Mutations in a nanobody modelled against a putative phage head-tail adaptor

The nanobody covered a surface of strands and adjoining loops on a putative SPP1-family phage head-tail adaptor from Rhizobiaceae, where aromatic and aliphatic side chains lay among charged ones. All structures and binding effects described here were model predictions, and experiments might show otherwise.

Target sequence: MRTDTIDPGRMTARMELERPVDTPDGQGGISRAFVSAGALWTLIEPRVALITERAGEKIEHLEHDVWIRHRTDVSVGMRFRKGARLLAILSAFDPDESRRYLVCRCRETLR

Starting nanobody sequence: QVQLVESGGGLVQAGGTLKLSCAASGSISSINYLAWYRQAPGKQRELVASIVLNVYTDYADSVKGRFTISKDNAENTLYLRMNSLKPEDTAVYYCKAVKILRRGSESYWGQGTQVTVSS

In silico complex, binder last:
């Protein structure tokens, strides 16, 4: 039986789950900050790279499927952080409805 | 579209060992979540073991320490090694694959392989 090789595009990482906190900015808008909802192990699978242009600058976005153990406190607007790396959560679902895993579809903006 | 074919079932005495195989078709890179389920007569199908990308594994409490799930990406094959088998492990064992799509997911099931454990 062959031993599987680790795919370089699939990674495990200890990341911080963060929840947005919005406050009024005093000018009719909001100021957004993030507070920790704890650290966890993530399994990150890259899916697609997108390139957009703004004012002549190319901006690269990566979409990832991020697998974590099942939990009920994950929602759109939250993000995963590891240092400067930020993965914004766009959706989350239980892939087989077994309440063992959660797949978070995330977007990461690169320079 | 993923096709799954189980094999390796059979009759074994209590305390024995079996290794189930589930051959998958299609691209292995598009199959991220694999699981074994079982269904005993008169009972609902239950999760036995699951594996995500060879990293996250999970087991039903009743099989922890006795069963091991693994996969071979080059062969597109999922395995379940079952040690210290008990009569209560008697069931039809099913392989399940979940393919993550751009929008949502698709699940695929095999037809099952019978495991019978006699005392």
């Amino acid at each position: 039986m062959r031993t599987d090789t680790i795919d370089p595009g699939r990674m495990t990482a200890r990341m911080e789950l963060e929840r947005p906190v919005d406050t009024p900015d005093g000018q009719g808008g909001i100021s957004r900050a993030f507070v920790s909802a704890g650290a966890l192990w993530t399994l990150i699978e890259p899916r697609v790279a997108l390139i957009t242009e703004r004012a002549g600058e190319k901006i690269e976005h990566l979409e990832h499927d991020v697998w974590i153990r099942h939990r009920t406190d994950v929602s759109v607007g939250m993000r995963f952080r590891k240092g400067a790396r930020l993965l914004a959560i766009l959706s989350a679902f239980d892939p087989d409805e077994s309440r063992r895993y959660l797949v978070c579809r995330c977007r990461e903006t690169l320079r | 579209q993923v096709q799954l074919v189980e094999s390796g079932g059979g009759l074994v005495q209590a305390g024995g060992t079996l290794k189930l195989s589930c051959a998958a078709s299609g691209s292995i890179s598009s199959i991220n979540y694999l699981a074994w389920y079982r269904q005993a007569p008169g009972k609902q199908r239950e999760l036995v073991a699951s594996i995500v990308l060879n990293v996250y594994t999970d087991y039903a409490d009743s099989v922890k320490g006795r069963f091991t799930i693994s996969k071979d990406n080059a062969e597109n094959t999922l395995y379940l090694r079952m040690n210290s088998l008990k009569p209560e492990d008697t069931a039809v064992y099913y392989c399940k694959a979940v393919k993550i799509l751009r929008r949502g997911s698709e699940s695929y099931w095999g037809q099952g392989t019978q495991v019978t454990v006699s005392s």

Residues were numbered sequentially along each chain, not by an antibody scheme. Mutations were always in the binder, and each candidate was built from and compared with the running best, initially the starting nanobody.

1. The first candidate combined asparagine 32 to arginine, tyrosine 33 to asparagine and leucine 101 to lysine. Asn32 had hydrogen-bonded to target Glu45 and touched Trp67, Tyr33 had contacted target Trp67, Asp96 and Tyr101, and the Leu101 backbone had bonded to target Arg105. The modelled interaction got weaker, and no reliable pose emerged. Losing the aromatic ring at 33 may have contributed, but the mutations were not separated.

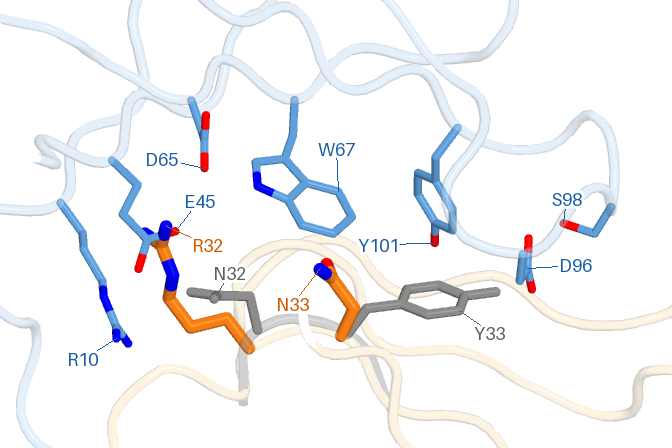
Tyrosine 33 to asparagine and asparagine 32 to arginine, overlaid on the earlier pose near target Glu45, Trp67 and Asp96, with old side chains gray, new ones orange and target residues blue. Dashes in these pictures mark polar contacts in a single prediction; only those that persist from model to model count as bonds in the text.

2. Valine 98 to tryptophan enlarged a CDR3 residue that had rested on target Pro95. This candidate was predicted to bind more weakly and could not be placed with confidence. The indole was probably too bulky for the space.

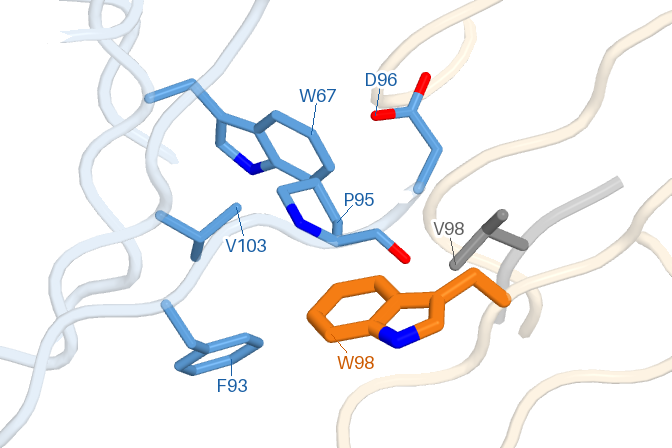
Valine 98 to tryptophan, with target Trp67, Phe93, Pro95 and Asp96.

3. Serine 29 to threonine, tyrosine 33 to histidine and leucine 53 to proline came together. Ser29 had no lasting contact, Tyr33 lay against target Trp67, Asp96 and Tyr101, and Leu53 against target Leu43 and Glu45. The modelled interaction got weaker, leaving the pose uncertain. Histidine offers less nonpolar surface and proline constrains the backbone, so either could have been responsible.

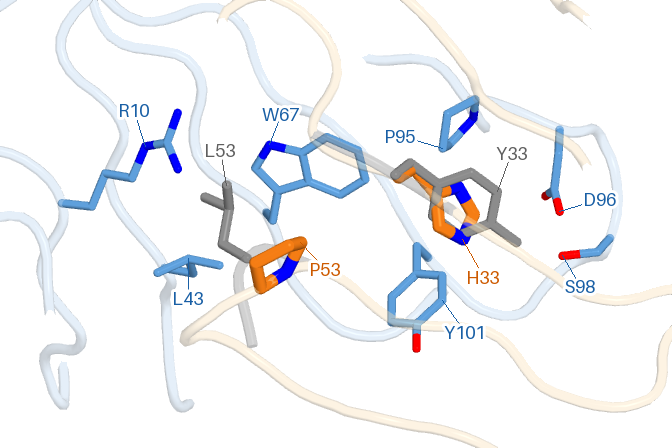
Tyrosine 33 to histidine and leucine 53 to proline, overlaid on the earlier pose near target Leu43, Trp67 and Asp96.

4. The next mutations were serine 30 to glutamine, valine 55 to leucine and valine 98 to leucine. Ser30 had no stable partner, while Val55 touched target Leu43 and Val98 target Pro95. The candidate was predicted to bind more tightly and became the running best. In a shifted pose, Leu55 reached target Thr12, Trp41, Thr42 and Leu43, Leu98 covered target Pro95 and Asp96, and Gln30 only grazed the surface. The longer leucines plausibly filled gaps, although no mutation could be credited alone.

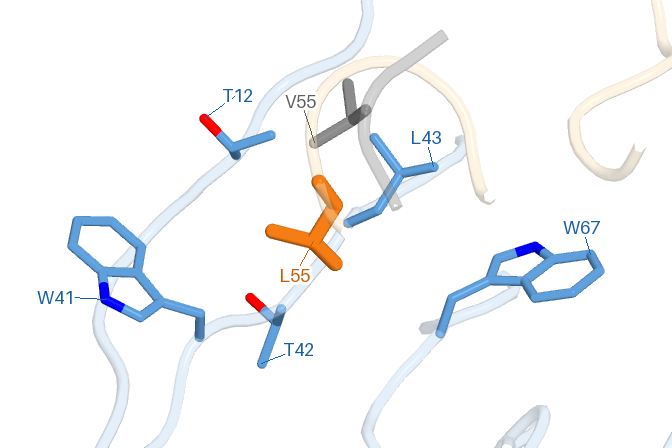
Valine 55 to leucine, with target Thr12, Trp41, Thr42 and Leu43.

5. Aspartate 58 to glutamate lengthened a CDR2 residue that had formed salt bridges with target Arg69 and Arg100 and a hydrogen bond with Tyr101. The modelled interaction got much stronger, and this candidate became the running best. Glu58 kept Arg69 and Tyr101 but released Arg100. The pose moved again, bringing binder Val52 and Leu53 onto target Leu43, and Leu53 onto Arg10, while binder Asn32 and Tyr33 each lost a hydrogen bond. The extra methylene may have let CDR2 settle closer without breaking the Arg69 bridge.

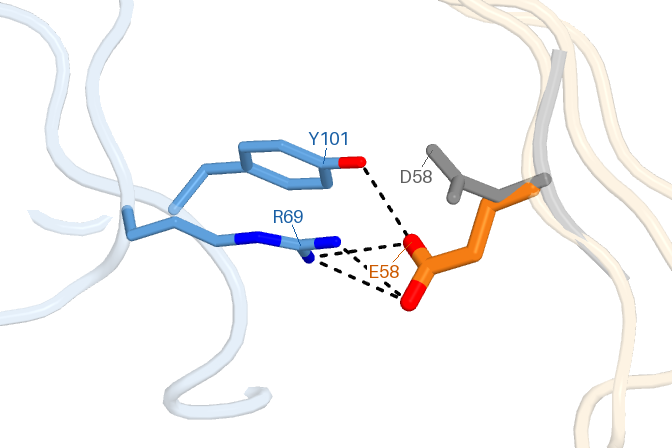
Aspartate 58 to glutamate, with the old binder overlaid on the new pose beside target Arg69 and Tyr101.

6. Leucine 53 to arginine replaced a side chain nestled among target Arg10, Leu43, Glu45 and Trp67. Much weaker binding was predicted, with no dependable pose. Although Glu45 offered an opposite charge, the site probably favored nonpolar packing, and Arg10 could have repelled another cation.

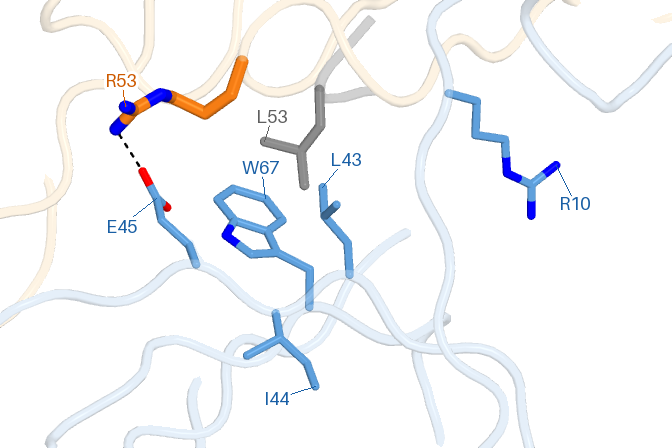
Leucine 53 to arginine, with target Arg10, Leu43, Glu45 and Trp67.

7. Serine 50 to aspartate, valine 52 to alanine and tyrosine 56 to phenylalanine all lay in CDR2. Ser50 had brushed target Tyr101, Val52 had contacted target Leu43, Trp67 and Tyr101, and Tyr56 target Leu43. The modelled interaction got much weaker. Asp50 gained a salt bridge to target Arg100 and Phe56 widened its contacts, but Ala52 retained only target Tyr101. A cavity at 52 or the cost of burying Asp50 may have outweighed the gains.

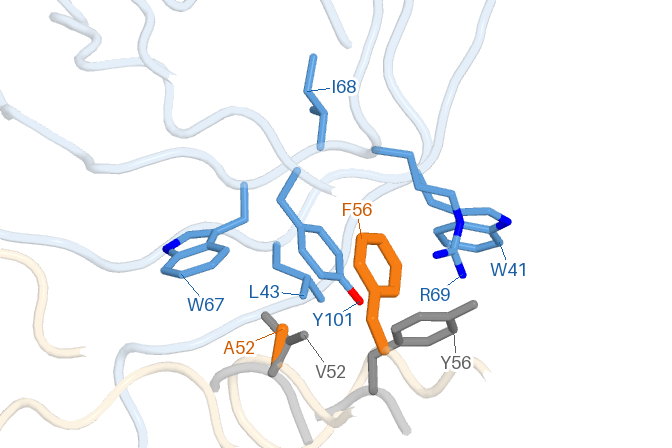
Tyrosine 56 to phenylalanine and valine 52 to alanine, with target Trp41, Leu43, Trp67 and Tyr101.

8. Asparagine 32 to glutamine extended a CDR1 amide that had hydrogen-bonded to target Glu45 and leaned on Trp67. Predicted to bind more tightly, this candidate became the running best. Gln32 kept both contacts and also packed against Glu45, while the backbone of binder Ile100 gained a hydrogen bond to target Arg47. The longer side chain apparently added contact while preserving the polar pairing.

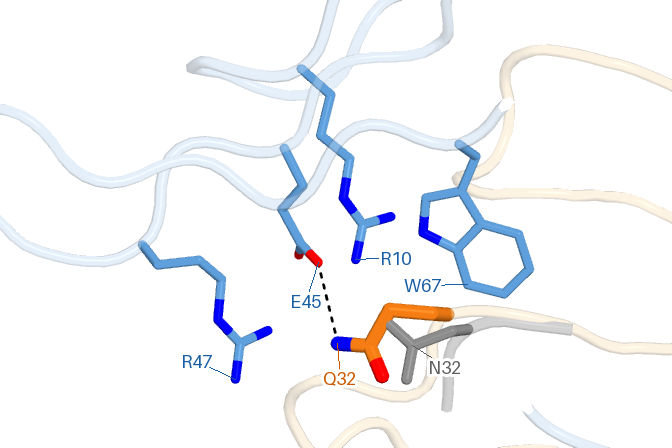
Asparagine 32 to glutamine, with target Glu45, Arg47 and Trp67.

9. Isoleucine 31 to phenylalanine altered a residue that had only skimmed target Arg10. The modelled interaction was essentially unchanged, and the running best was kept. Phe31 found no steady partner, suggesting a peripheral position. Elsewhere, binder Glu58 gained a bridge to target Arg100 and the bond to target Arg47 disappeared.

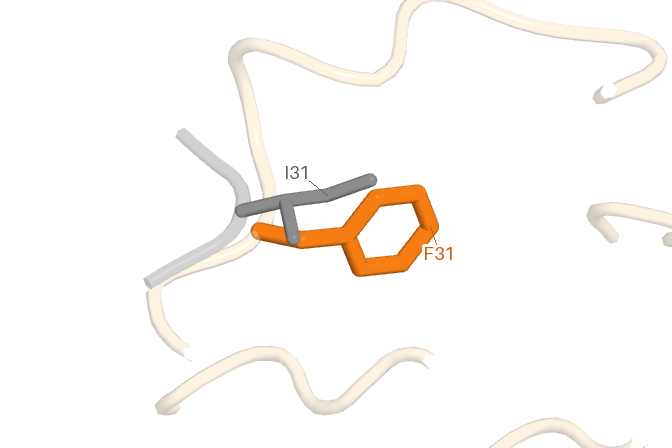
Isoleucine 31 to phenylalanine, with no target residue near enough to draw.

10. Leucine 98 to phenylalanine put a ring where leucine had covered target Pro95 and Asp96. The candidate was predicted to bind more weakly. Phe98 kept those contacts and reached target Trp67, but binder Tyr33 lost Trp67 and binder Ile100 lost its bond to target Arg47. The ring seemed to crowd its neighbors, consistent with the earlier tryptophan.

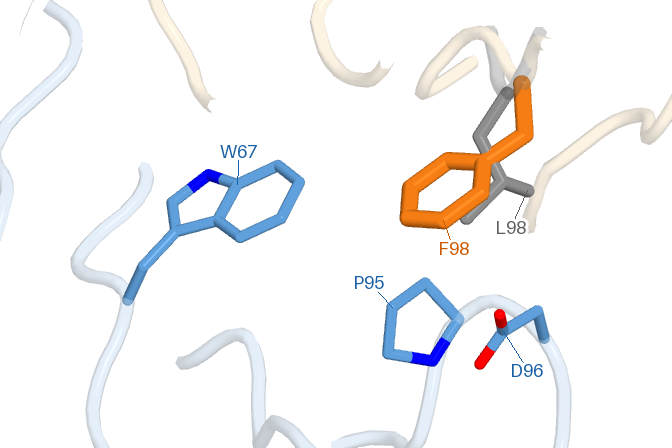
Leucine 98 to phenylalanine, with target Trp67, Pro95 and Asp96.

11. Leucine 98 to lysine introduced a positive charge at the same contact with target Pro95 and Asp96. The modelled interaction got much weaker, and the binder had no well-defined placement. Any attraction to Asp96 presumably failed to repay the loss of a nonpolar cover for Pro95.

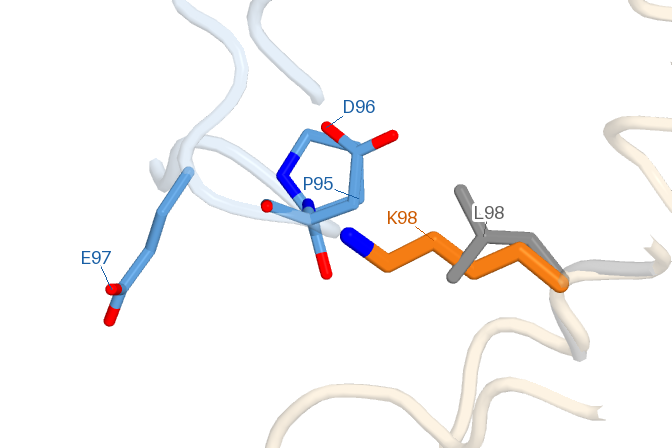
Leucine 98 to lysine, overlaid on the earlier pose near target Pro95, Asp96 and Glu97.

12. Leucine 98 to histidine set a small polar ring in place of the leucine over target Pro95 and Asp96. This candidate was predicted to bind far more weakly and lacked a trustworthy pose. Since the larger phenylalanine had cost less, polarity probably mattered as well as shape.

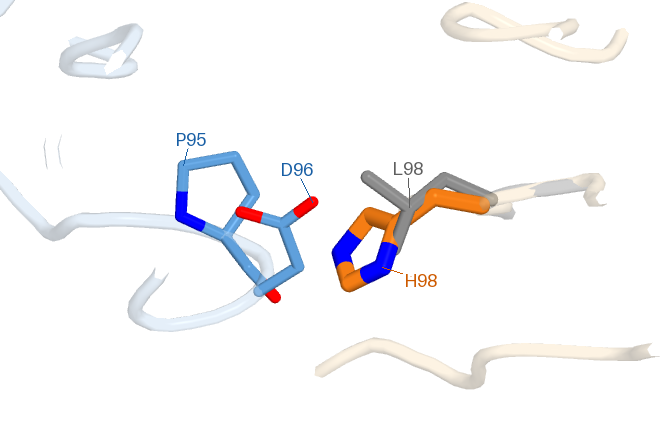
Leucine 98 to histidine, overlaid on the earlier pose near target Pro95 and Asp96.

13. Valine 52 to aspartate, leucine 53 to aspartate and glutamate 58 to tyrosine were combined. Val52 and Leu53 had both covered target Leu43 and Trp67, and Glu58 had paired with target Arg69 and Tyr101. The modelled interaction got much weaker, and no convincing complex formed. Two carboxylates at a nonpolar patch and the removal of a salt bridge were each plausible causes.

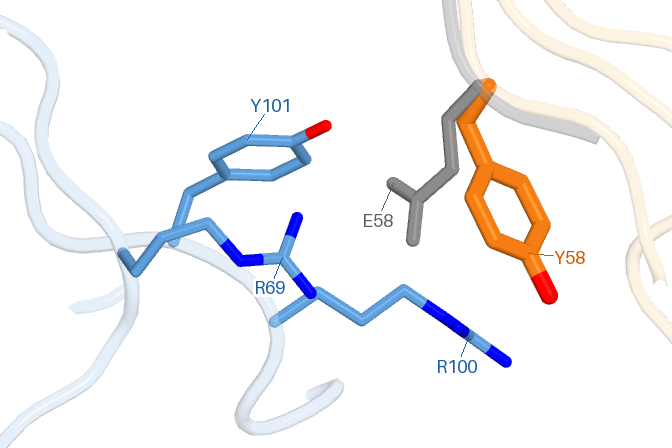
Glutamate 58 to tyrosine, overlaid on the earlier pose near target Arg69, Arg100 and Tyr101.

14. Tyrosine 33 to serine removed the ring that had lain against target Trp67. The prediction was for much weaker binding, with an unresolved pose. As a lone mutation, it showed that position 33 mattered, probably because serine was too small to cover the indole.

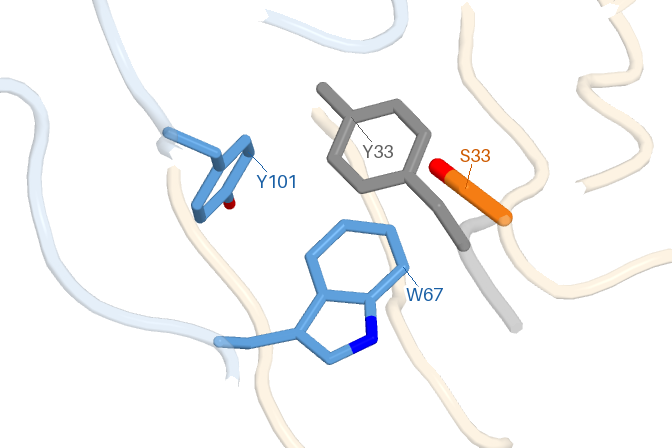
Tyrosine 33 to serine, with target Trp67 and Tyr101.

15. Tyrosine 33 to leucine, glutamate 58 to aspartate and leucine 98 to isoleucine changed the respective contacts with target Trp67, with Arg69 and Tyr101, and with Pro95 and Asp96. The candidate was predicted to bind much more weakly. Leu33 touched target Trp67, Asp96 and Tyr101, Asp58 bridged target Arg69 and Arg100 but lost Tyr101, and Ile98 lost target Pro95. Binder Gln32 also traded its hydrogen bond with target Glu45 for others. Undoing the favorable mutation at 58 probably contributed, though the other two may have as well.

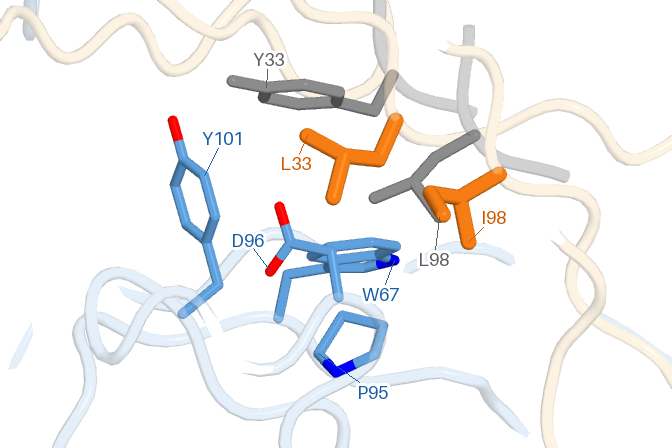
Tyrosine 33 to leucine and leucine 98 to isoleucine, with target Trp67, Pro95, Asp96 and Tyr101.

16. Isoleucine 31 to valine, tyrosine 56 to leucine and serine 105 to glycine came next. Ile31 had grazed target Arg10, Tyr56 had touched target Leu43, and Ser105 had rested on target Pro95 and bonded to its backbone. The modelled interaction stayed about the same, so the running best stood. Leu56 preserved the Leu43 contact, Val31 remained marginal and Gly105 lost the hydrogen bond. Unless their effects cancelled, none of the original side chains appeared essential.

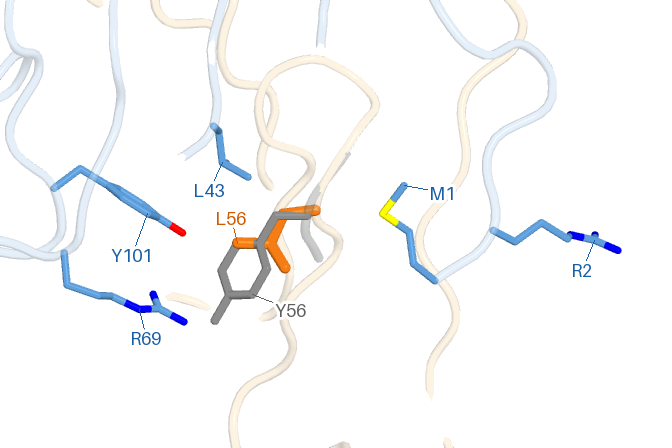
Tyrosine 56 to leucine, with target Leu43, Arg69 and Tyr101.

17. Glutamine 30 to leucine accompanied leucine 53 to valine and leucine 55 to serine. Gln30 had no persistent contact, whereas both leucines touched target Arg10 and Leu43, with Leu53 also reaching Glu45 and Trp67, and Leu55 reaching Met11 and Thr12. The modelled interaction got far weaker, and the pose became doubtful. Shortening both leucines probably stripped away much of the CDR2 packing.

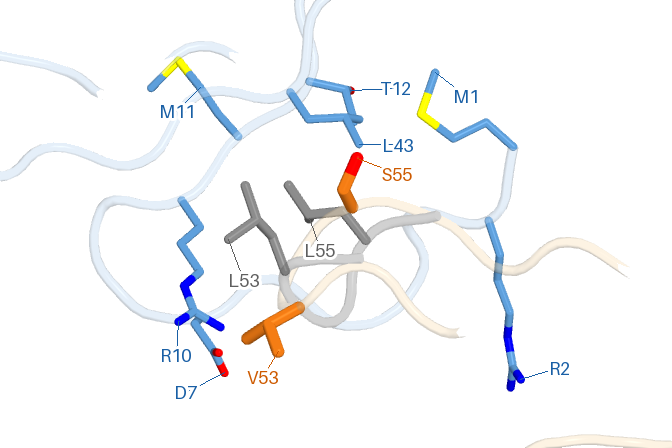
Leucine 55 to serine and leucine 53 to valine, overlaid on the earlier pose near target Arg10, Met11, Thr12 and Leu43.

18. Isoleucine 100 to asparagine changed a CDR3 residue whose side chain met target Trp67 and whose backbone bonded to target Arg47. The candidate was predicted to bind much more weakly and could not be reliably positioned. Asparagine has the same backbone groups, so the loss of nonpolar contact was the likelier cause.

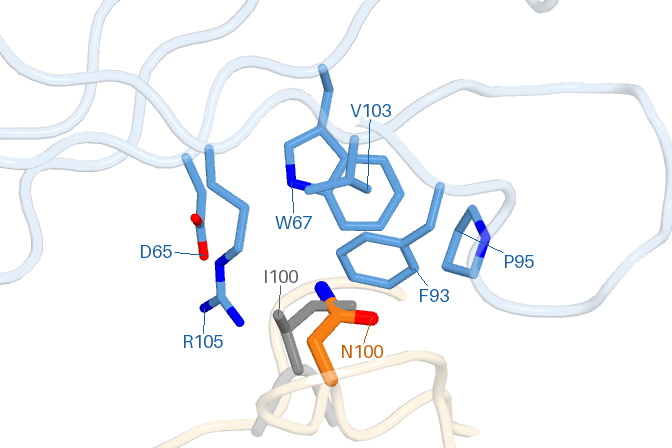
Isoleucine 100 to asparagine, overlaid on the earlier pose near target Trp67, Phe93 and Val103.

19. Glutamine 32 to glutamate charged a residue that had hydrogen-bonded to target Glu45 and packed against it and Trp67. The modelled interaction got weaker. Glu32 kept the packing and formed a salt bridge with target Arg47, but faced Glu45 with a like charge, and binder Ile100 lost its bond to Arg47. Repulsion in place of a hydrogen bond probably outweighed the new bridge.

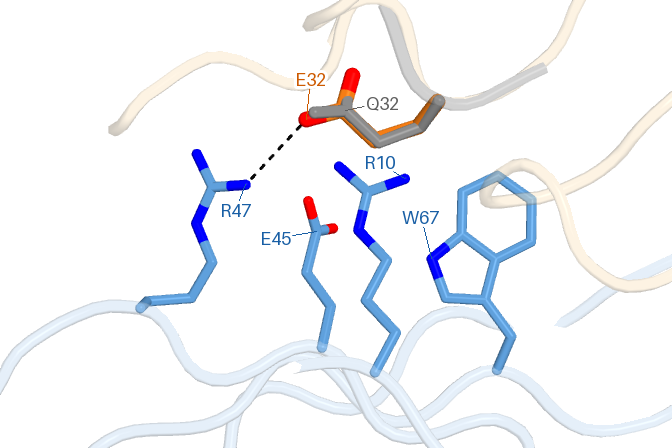
Glutamine 32 to glutamate, with target Glu45, Arg47 and Trp67.

Candidate 8 was the best overall, with a confidently modelled interface and much tighter predicted binding than the starting nanobody. It carried Gln30, Leu55 and Leu98 from candidate 4, Glu58 from candidate 5, and its own Gln32.

Final nanobody sequence: QVQLVESGGGLVQAGGTLKLSCAASGSISQIQYLAWYRQAPGKQRELVASIVLNLYTEYADSVKGRFTISKDNAENTLYLRMNSLKPEDTAVYYCKALKILRRGSESYWGQGTQVTVSS

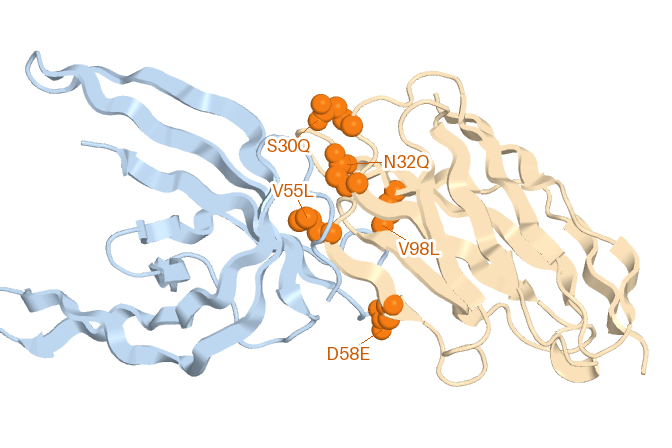
The final complex, with the target pale blue, the binder pale orange and side chains that differ from the start as orange spheres.

The predictions favored nonpolar cover for target Trp67 and Leu43, supplied by binder Tyr33, Val52, Leu53, Leu55 and Ile100. Single mutations supported this at 33, 53 and 100, while the evidence at 52 and 55 came from combinations. Over target Pro95 and Asp96, leucine at binder position 98 was preferred to aromatic or charged replacements. Around this core, the models favored glutamate at 58 facing target Arg69 and Tyr101, and neutral glutamine at 32 facing target Glu45. Binder positions 31, 56 and 105 appeared more tolerant. The changes to avoid, on these predictions, were shrinking the core side chains or making them polar, crowding position 98, and placing an acid beside target Glu45, even when it brought a new salt bridge.